# Antibody Fv mutations against FlgN

The target is the FlgN protein from Candidatus Kryptonia.

Target sequence: MKKFNSNTQLVQLIFDKLKEILELTLLIREMIVKEELETLPDHLSRREQKIEELSEFLNEFKKVKDKTMDPQRIRLEINAILDEVLKIDAENADNIREKMKRISEELNRLIERRKILNYLR

Starting Fv, numbered sequentially along each chain: VH: QVQLVQSGAEVKKPGASVKVSCKASGYSFTGYNMHWVRQAPGQGLEWMGYIRPADGYTKYHQNFKDRVTMTRDTSISTAYMELSRLRSDDTAVYYCAREEYSDKRENKLEYWGQGTTVTVSS VL: DIVMSQSPSSLSASVGDRVTITCKSSQSVTGSYDGKNQLAWYQQKPGKSPKLLIYWASNRASGVPDRFSGSGSGTDFTLTISSLQPEDFATYYCQQRLGSYTFGQGTKLEIK

Here is the predicted structure of the unmutated complex.
Amino acid sequence: MKKFNSNTQLVQLIFDKLKEILELTLLIREMIVKEELETLPDHLSRREQKIEELSEFLNEFKKVKDKTMDPQRIRLEINAILDEVLKIDAENADNIREKMKRISEELNRLIERRKILNYLR
Amino acid sequence: QVQLVQSGAEVKKPGASVKVSCKASGYSFTGYNMHWVRQAPGQGLEWMGYIRPADGYTKYHQNFKDRVTMTRDTSISTAYMELSRLRSDDTAVYYCAREEYSDKRENKLEYWGQGTTVTVSS
Amino acid sequence: DIVMSQSPSSLSASVGDRVTITCKSSQSVTGSYDGKNQLAWYQQKPGKSPKLLIYWASNRASGVPDRFSGSGSGTDFTLTISSLQPEDFATYYCQQRLGSYTFGQGTKLEIK
């Protein structure tokens, strides 16, 4: 029972976790686009925990040698979902970088305006 | 609007290398994967690989893995494909194509460069 | 690597005809977690870049006329043009997008 059904359960756990990570990555994208950044660190932390859990399942999957499961096909599908997550994260990283640049430019303008006001006093 | 503009035609000898550029504009270059697809005269489309511009990750088709190098320069929004040890059957039009996705998470090659003709002859 | 085989390699047809092009993959291109068919269809005219027609086997890309339809799942897929127009004479390619992104060899549709 544990022998074969455990490997079947492991594969299901992997795909369930991949779905959770992808959905959370898409939510993070929406939060960044809408500039709803207050809880962003909490969501990033939750995703990191799910990625750690996935890594544990993937390490167990490396040990599977049962060819009737077609492990090369399963790896192909895992990698396709991971590639999608990484694509969305590249977009997320770019959007955050652009917003940080805008904030830095605004801060610099505030610093220069304060210098002028202090000079005029 | 999205625009992909490729470098001009190349004529090469067998054994040489070629490097084709694809300059992107109208979107955030680092946010989308860039694919390379070639087409020999009178033949079909052949997927060569892609690059993720944000970190430089590449995935190559096995037929090209030992001869192709895909790079990018994010400061000028340009992707590159270099093919080494050219043979006469590498004569083809080489396309760059950008992935498109939507809120529905579709993955498709919707934007294509104009193509770069590479001719390999003795 | 997932091999994509199209048939026929070429065909001749008249304006107004119904045309069917098939694409067969060496293994399933249906995703296990979402059931989505990772297959696209492209149209290419001589001297032009390819144009996306269909994604996920049956979804028309933006601006693609209703006469184009796609169907199939697993390993067997079909592109149908219900009533050919003069602008439809081109070469058609399927592409699997599950991994390695391989294309079929193409189907050339010529005017009769």

All structures and binding effects here are model predictions, and experiments might show something different.

1. Heavy Arg105, in CDR-H3, rests against target Leu26 and forms a salt bridge with target Glu84, so what does heavy Arg105Met do? The variant ranks far lower than the starting design, and arginine stays. The model cannot place this variant reliably, so its contacts are unknown. Methionine keeps a long, flexible chain but has no charge, which suggests that the pairing with the target's glutamate matters.

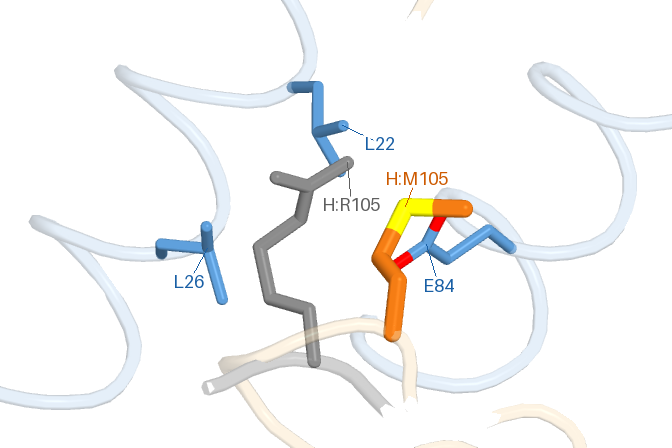
Heavy Arg105Met is overlaid on the earlier design's pose, with the old side chain gray, the new one orange, and target Leu22, Leu26 and Glu84 blue. The close-ups each come from a single predicted structure, whose polar contacts are dashed; the description keeps to bonds found in a majority of the models.

2. What follows from light Ser32Leu, at a CDR-L1 serine that hydrogen-bonds to target Glu77 through both backbone and side chain? It ranks lower than the start and is dropped. No dependable structure of the complex emerges, but leucine lacks the hydrogen-bonding hydroxyl and may be too bulky for this spot.

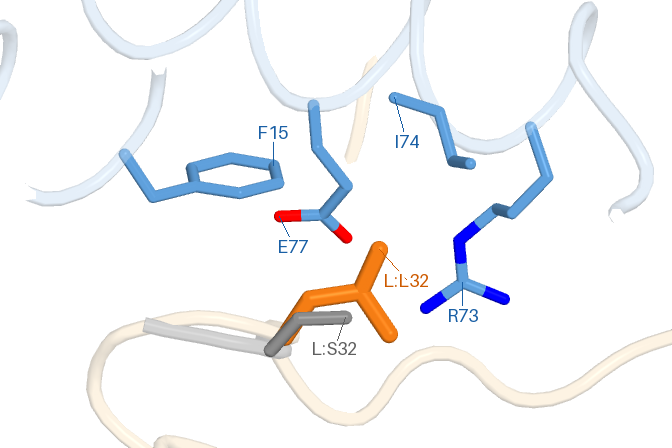
Light Ser32Leu is shown with target Phe15, Arg73, Ile74 and Glu77.

3. In CDR-H3, heavy Tyr101 hydrogen-bonds to target Arg29 and lies against target Arg29, Lys87 and Glu91; how does heavy Tyr101Asn fare? The ranking is about unchanged, and the start remains the best design so far. Asparagine only grazes target Lys87 and Glu91, while light Tyr33 gains a contact with target Val11. The replaced tyrosine may contribute less than its contacts suggest.

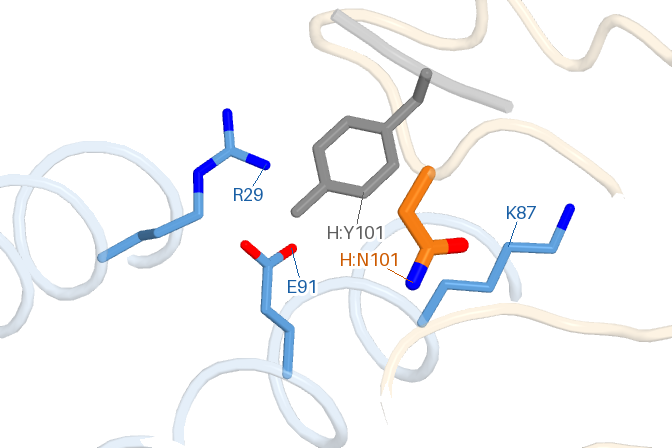
Heavy Tyr101Asn appears beside target Arg29, Lys87 and Glu91.

4. How does heavy Arg105Tyr compare, putting a ring where arginine meets target Leu26 and pairs with target Glu84? This mutation ranks lower than the start and is not kept. Its placement on the target is uncertain. Tyrosine costs less than methionine, perhaps because its ring or hydroxyl partly compensates, but it cannot form a salt bridge either.

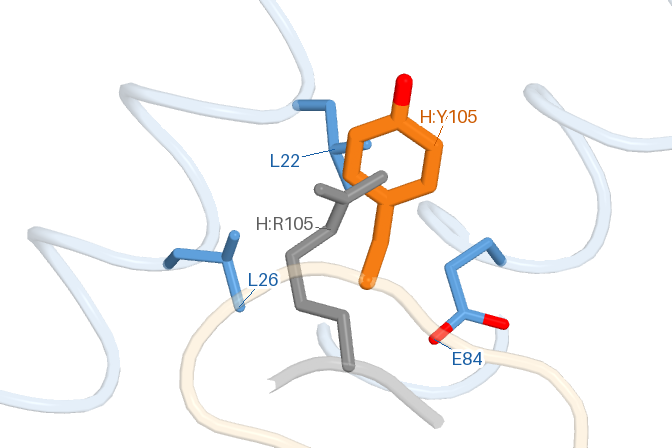
Heavy Arg105Tyr is drawn with target Leu22, Leu26 and Glu84.

5. Light Leu98, in CDR-L3, sits against target Leu76, so what is the effect of light Leu98Asp? The design ranks far lower than the start, and leucine is retained. There is no trustworthy picture of the new interface. A likely cause is that aspartate removes a hydrophobic contact and puts a charge, costly to strip of water, beside a nonpolar side chain.

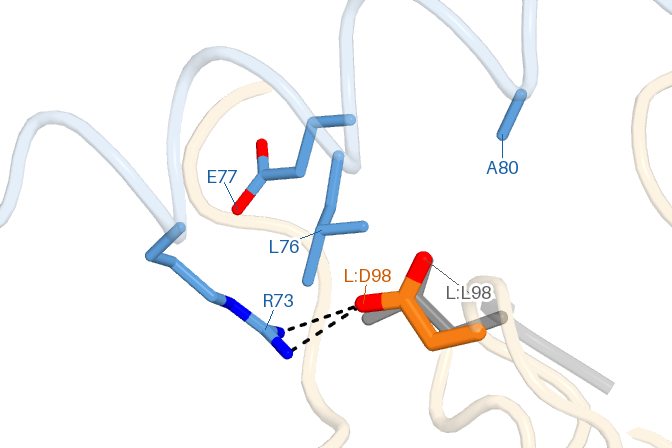
Light Leu98Asp is shown with target Arg73, Leu76, Glu77 and Ala80.

6. What happens with light Gln27Glu, given that this CDR-L1 glutamine hydrogen-bonds to target Arg73? Compared with the start it ranks lower, so glutamine stays. Glutamate could in principle form a salt bridge with that arginine, but the model settles on no clear arrangement, leaving no contacts to explain the preference for the neutral amide.

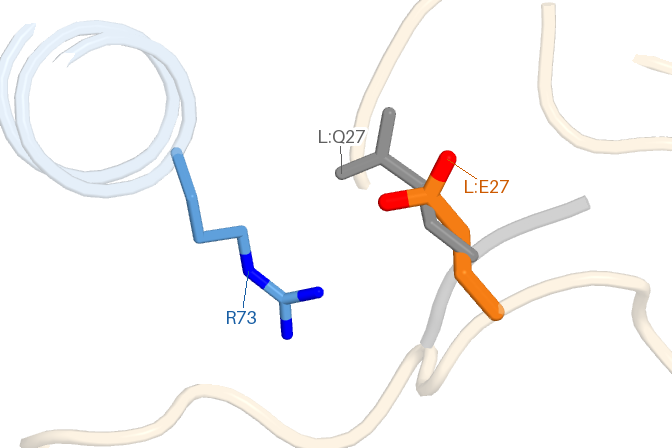
Light Gln27Glu appears with target Arg73.

7. Heavy Arg105Gln offers a polar amide in place of arginine's packing with target Leu26 and salt bridge with target Glu84; where does it rank? It ranks far lower than the start and is set aside, with no reliable binding geometry. Hydrophobic, aromatic and polar replacements have all fallen short, which points to arginine's positive charge, perhaps together with its reach.

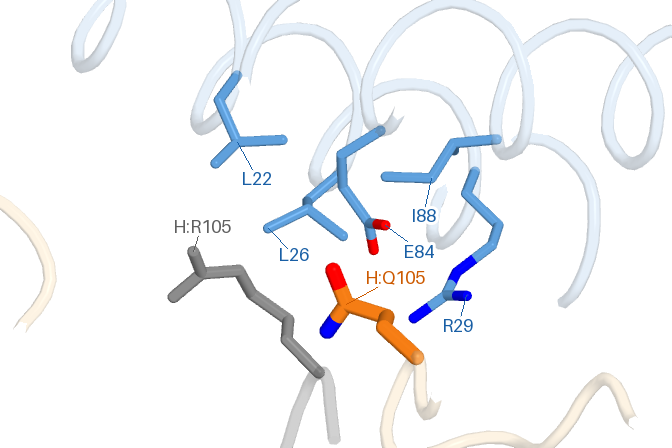
Heavy Arg105Gln is drawn with target Leu22, Leu26, Arg29, Glu84 and Ile88.

8. In CDR-L1, light Tyr33 leans on target Phe15 and Ile81, so what comes of light Tyr33Leu? The variant ranks higher and becomes the best design so far. Leucine keeps the contact with target Ile81 and meets target Leu18 and Lys19. Elsewhere, heavy Tyr50 packs against target Asp83, heavy Arg52 forms a salt bridge with that aspartate, and light Ser32 touches target Phe15, while light Leu98 loses target Leu76. A compact aliphatic side chain probably fits between these target helices better than a large ring.

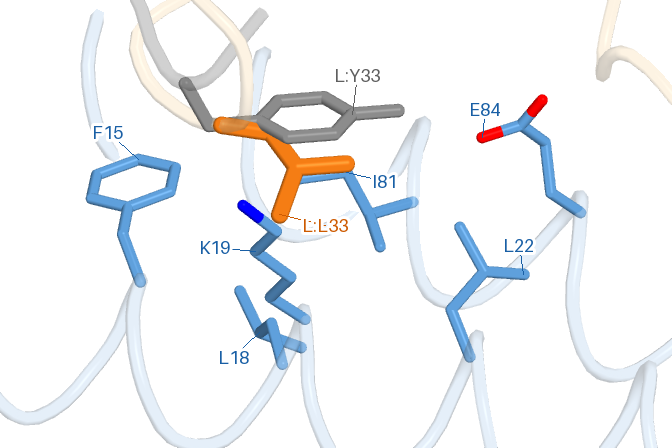
Light Tyr33Leu is shown with target Phe15, Leu18, Lys19, Leu22, Ile81 and Glu84.

9. With light Leu33 carried forward, what does light Gly31Leu do at a CDR-L1 glycine that only brushes target Glu77? It ranks higher than the round 8 design and is kept. The new leucine lies against target Glu77 and Ile81, plausibly covering surface that glycine leaves open. Heavy Lys59 takes over the salt bridge to target Asp83 from heavy Arg52, heavy Lys104 gains a backbone hydrogen bond to target Arg29, and light Leu98 regains target Leu76. Heavy Tyr50 and Arg52 lose their packing with target Asp83 and Leu86, respectively.

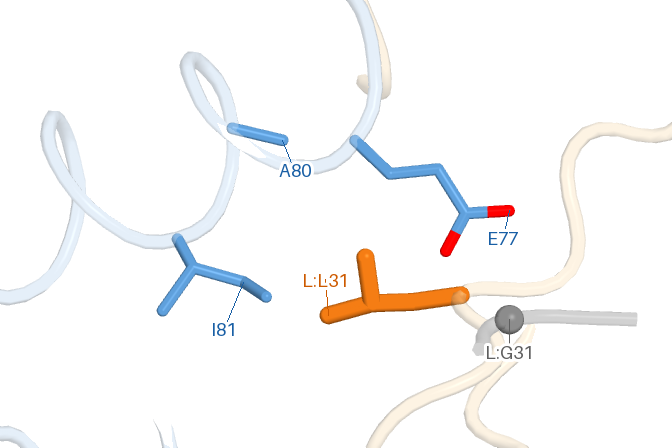
Light Gly31Leu appears beside target Glu77, Ala80 and Ile81.

10. Light Ser32 still holds target Glu77 by backbone and side-chain hydrogen bonds; how does light Ser32Arg turn out? Against the round 9 design it ranks far lower, and serine remains. Despite the complementary charge, the model finds no convincing placement. Since leucine also ranks lower here, the position seems to need a small hydrogen-bonding side chain.

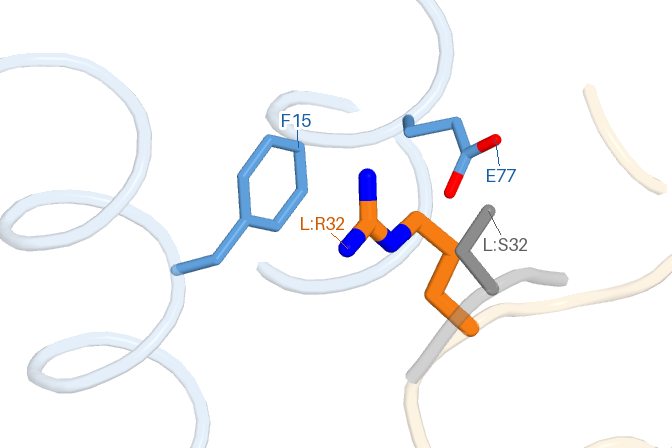
Light Ser32Arg is overlaid on the earlier design's pose, with target Phe15 and Glu77.

11. What about heavy Glu106Pro, at a CDR-H3 glutamate that forms a salt bridge with target Lys87? The result is roughly level with the best design so far, and the mutation is not adopted. Proline nestles against target Glu84, Lys87 and Ile88, while heavy Lys104 loses its backbone hydrogen bond to target Arg29. The added packing may offset the lost polar interactions.

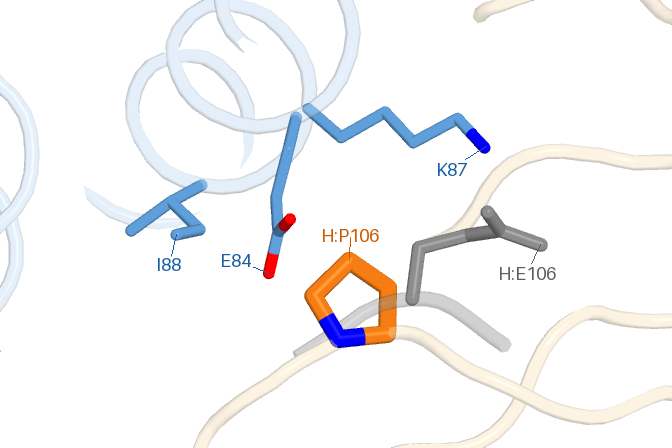
Heavy Glu106Pro is drawn with target Glu84, Lys87 and Ile88.

12. Light Leu33 now contacts target Lys19 and Ile81, so where does light Leu33Gln land? It ranks far lower than the best design so far and is discarded. Glutamine lies against target Phe15 and Ile81. Heavy Asn33 loses its packing with target Lys87, light Tyr101 its hydrogen bond to that lysine, and heavy Lys104 its backbone bond to target Arg29. Burying a polar amide among hydrophobic residues is probably unfavorable.

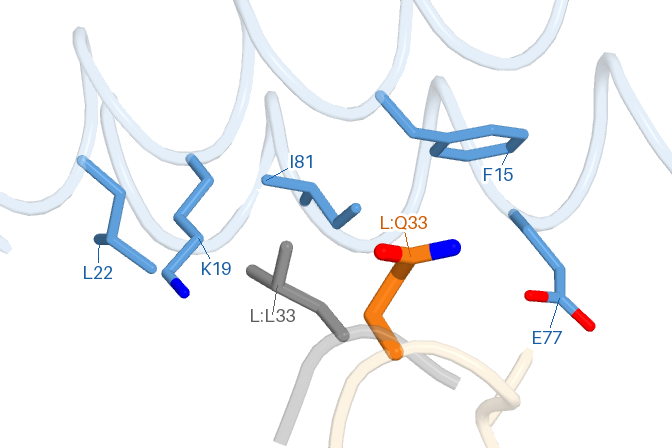
Light Leu33Gln is shown with target Phe15, Lys19, Leu22, Glu77 and Ile81.

13. How does light Leu33Ile fare in place of the same leucine, beside target Lys19 and Ile81? The ranking hardly moves, so the round 9 design stands. Isoleucine touches target Phe15 and Ile81, and heavy Tyr101 gains packing with target Arg29 and Ile88. Tyrosine, glutamine and isoleucine at light position 33 all meet the same target residues, so the difference probably lies in being both nonpolar and moderate in size.

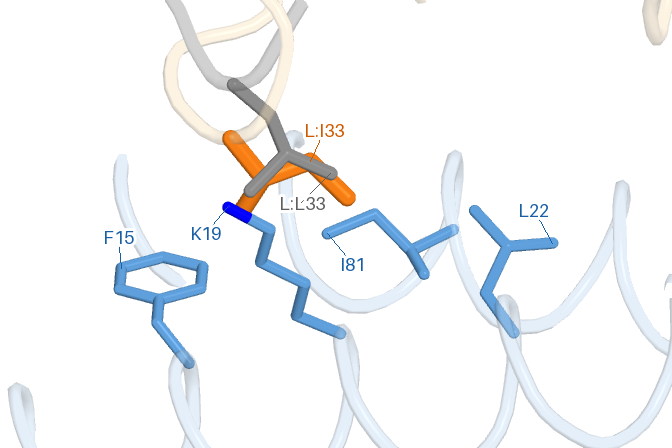
Light Leu33Ile appears with target Phe15, Lys19, Leu22 and Ile81.

14. In the best design so far, heavy Tyr101 only skims target Lys87 and Glu91, and heavy Glu106 forms a salt bridge with target Lys87; what does heavy Tyr101Phe + Glu106Tyr do? The pair ranks far higher, and both mutations are kept. Heavy Phe101 packs against target Leu26, Arg29 and Ile88. Heavy Tyr106 lies along target Glu84, Lys87 and Ile88, with a backbone hydrogen bond to target Glu84 and a hydrogen bond to target Glu91. Heavy Lys104 trades its backbone bond to target Arg29 for contact with target Leu26, and heavy Asn33 loses target Lys87. The rings plausibly bury the hydrophobic surface around target Ile88, but neither mutation is tested alone, so neither can take the credit.

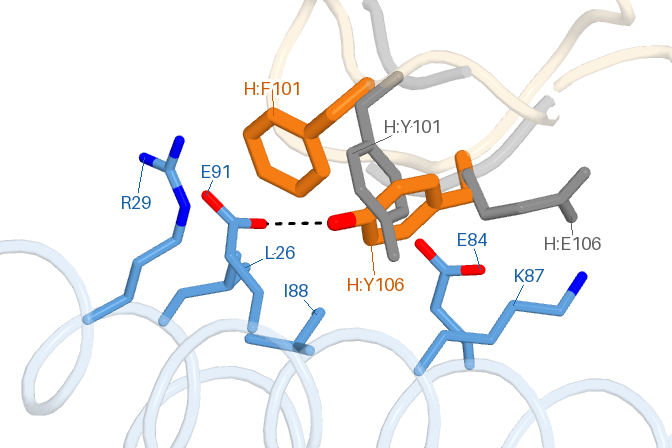
Heavy Tyr101Phe + Glu106Tyr is drawn with target Leu26, Arg29, Glu84, Lys87, Ile88 and Glu91.

The best design overall comes from round 14 and carries light Gly31Leu + Tyr33Leu with heavy Tyr101Phe + Glu106Tyr. It ranks far higher than the start, and its interface is predicted with confidence.

Final sequence: VH: QVQLVQSGAEVKKPGASVKVSCKASGYSFTGYNMHWVRQAPGQGLEWMGYIRPADGYTKYHQNFKDRVTMTRDTSISTAYMELSRLRSDDTAVYYCAREEFSDKRYNKLEYWGQGTTVTVSS VL: DIVMSQSPSSLSASVGDRVTITCKSSQSVTLSLDGKNQLAWYQQKPGKSPKLLIYWASNRASGVPDRFSGSGSGTDFTLTISSLQPEDFATYYCQQRLGSYTFGQGTKLEIK

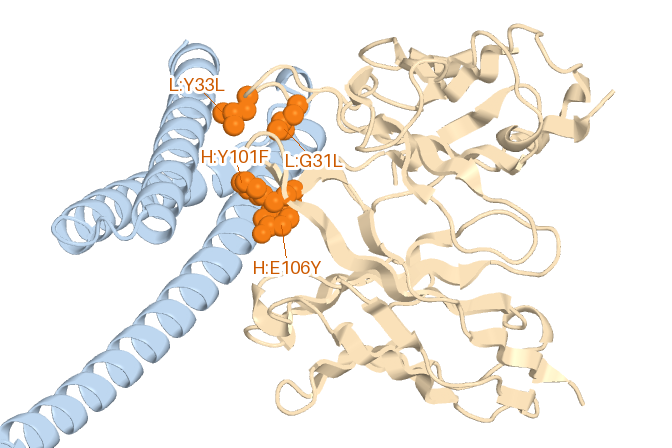
The whole final complex shows the target in pale blue and the binder in pale orange, with side chains that differ from the start as orange spheres.

Against this target, the predictions favor hydrophobic packing on the helices, bordered by polar contacts. In the light chain, that means leucine at 31 and leucine or isoleucine at 33 over target Ile81, Leu98 against target Leu76, a small Ser32 bonding to target Glu77, and a neutral Gln27 at target Arg73. In the heavy chain, they favor Phe101 and Tyr106 together around target Ile88. They also favor heavy Arg105, although in the final model it packs against target Leu22 and Glu84 without its initial salt bridge. Heavy Ser28 and Thr30 hydrogen-bond to target Asp94, and heavy Lys59 and Glu99 pair with target Asp83 and Lys87, respectively, though no round tests these positions.

The predictions disfavor uncharged replacements at heavy 105, bulky side chains at light 32, glutamine or tyrosine at light 33, and acidic residues at light 27 or 98. An opposite charge nearby on the target is not enough to justify a charged mutation.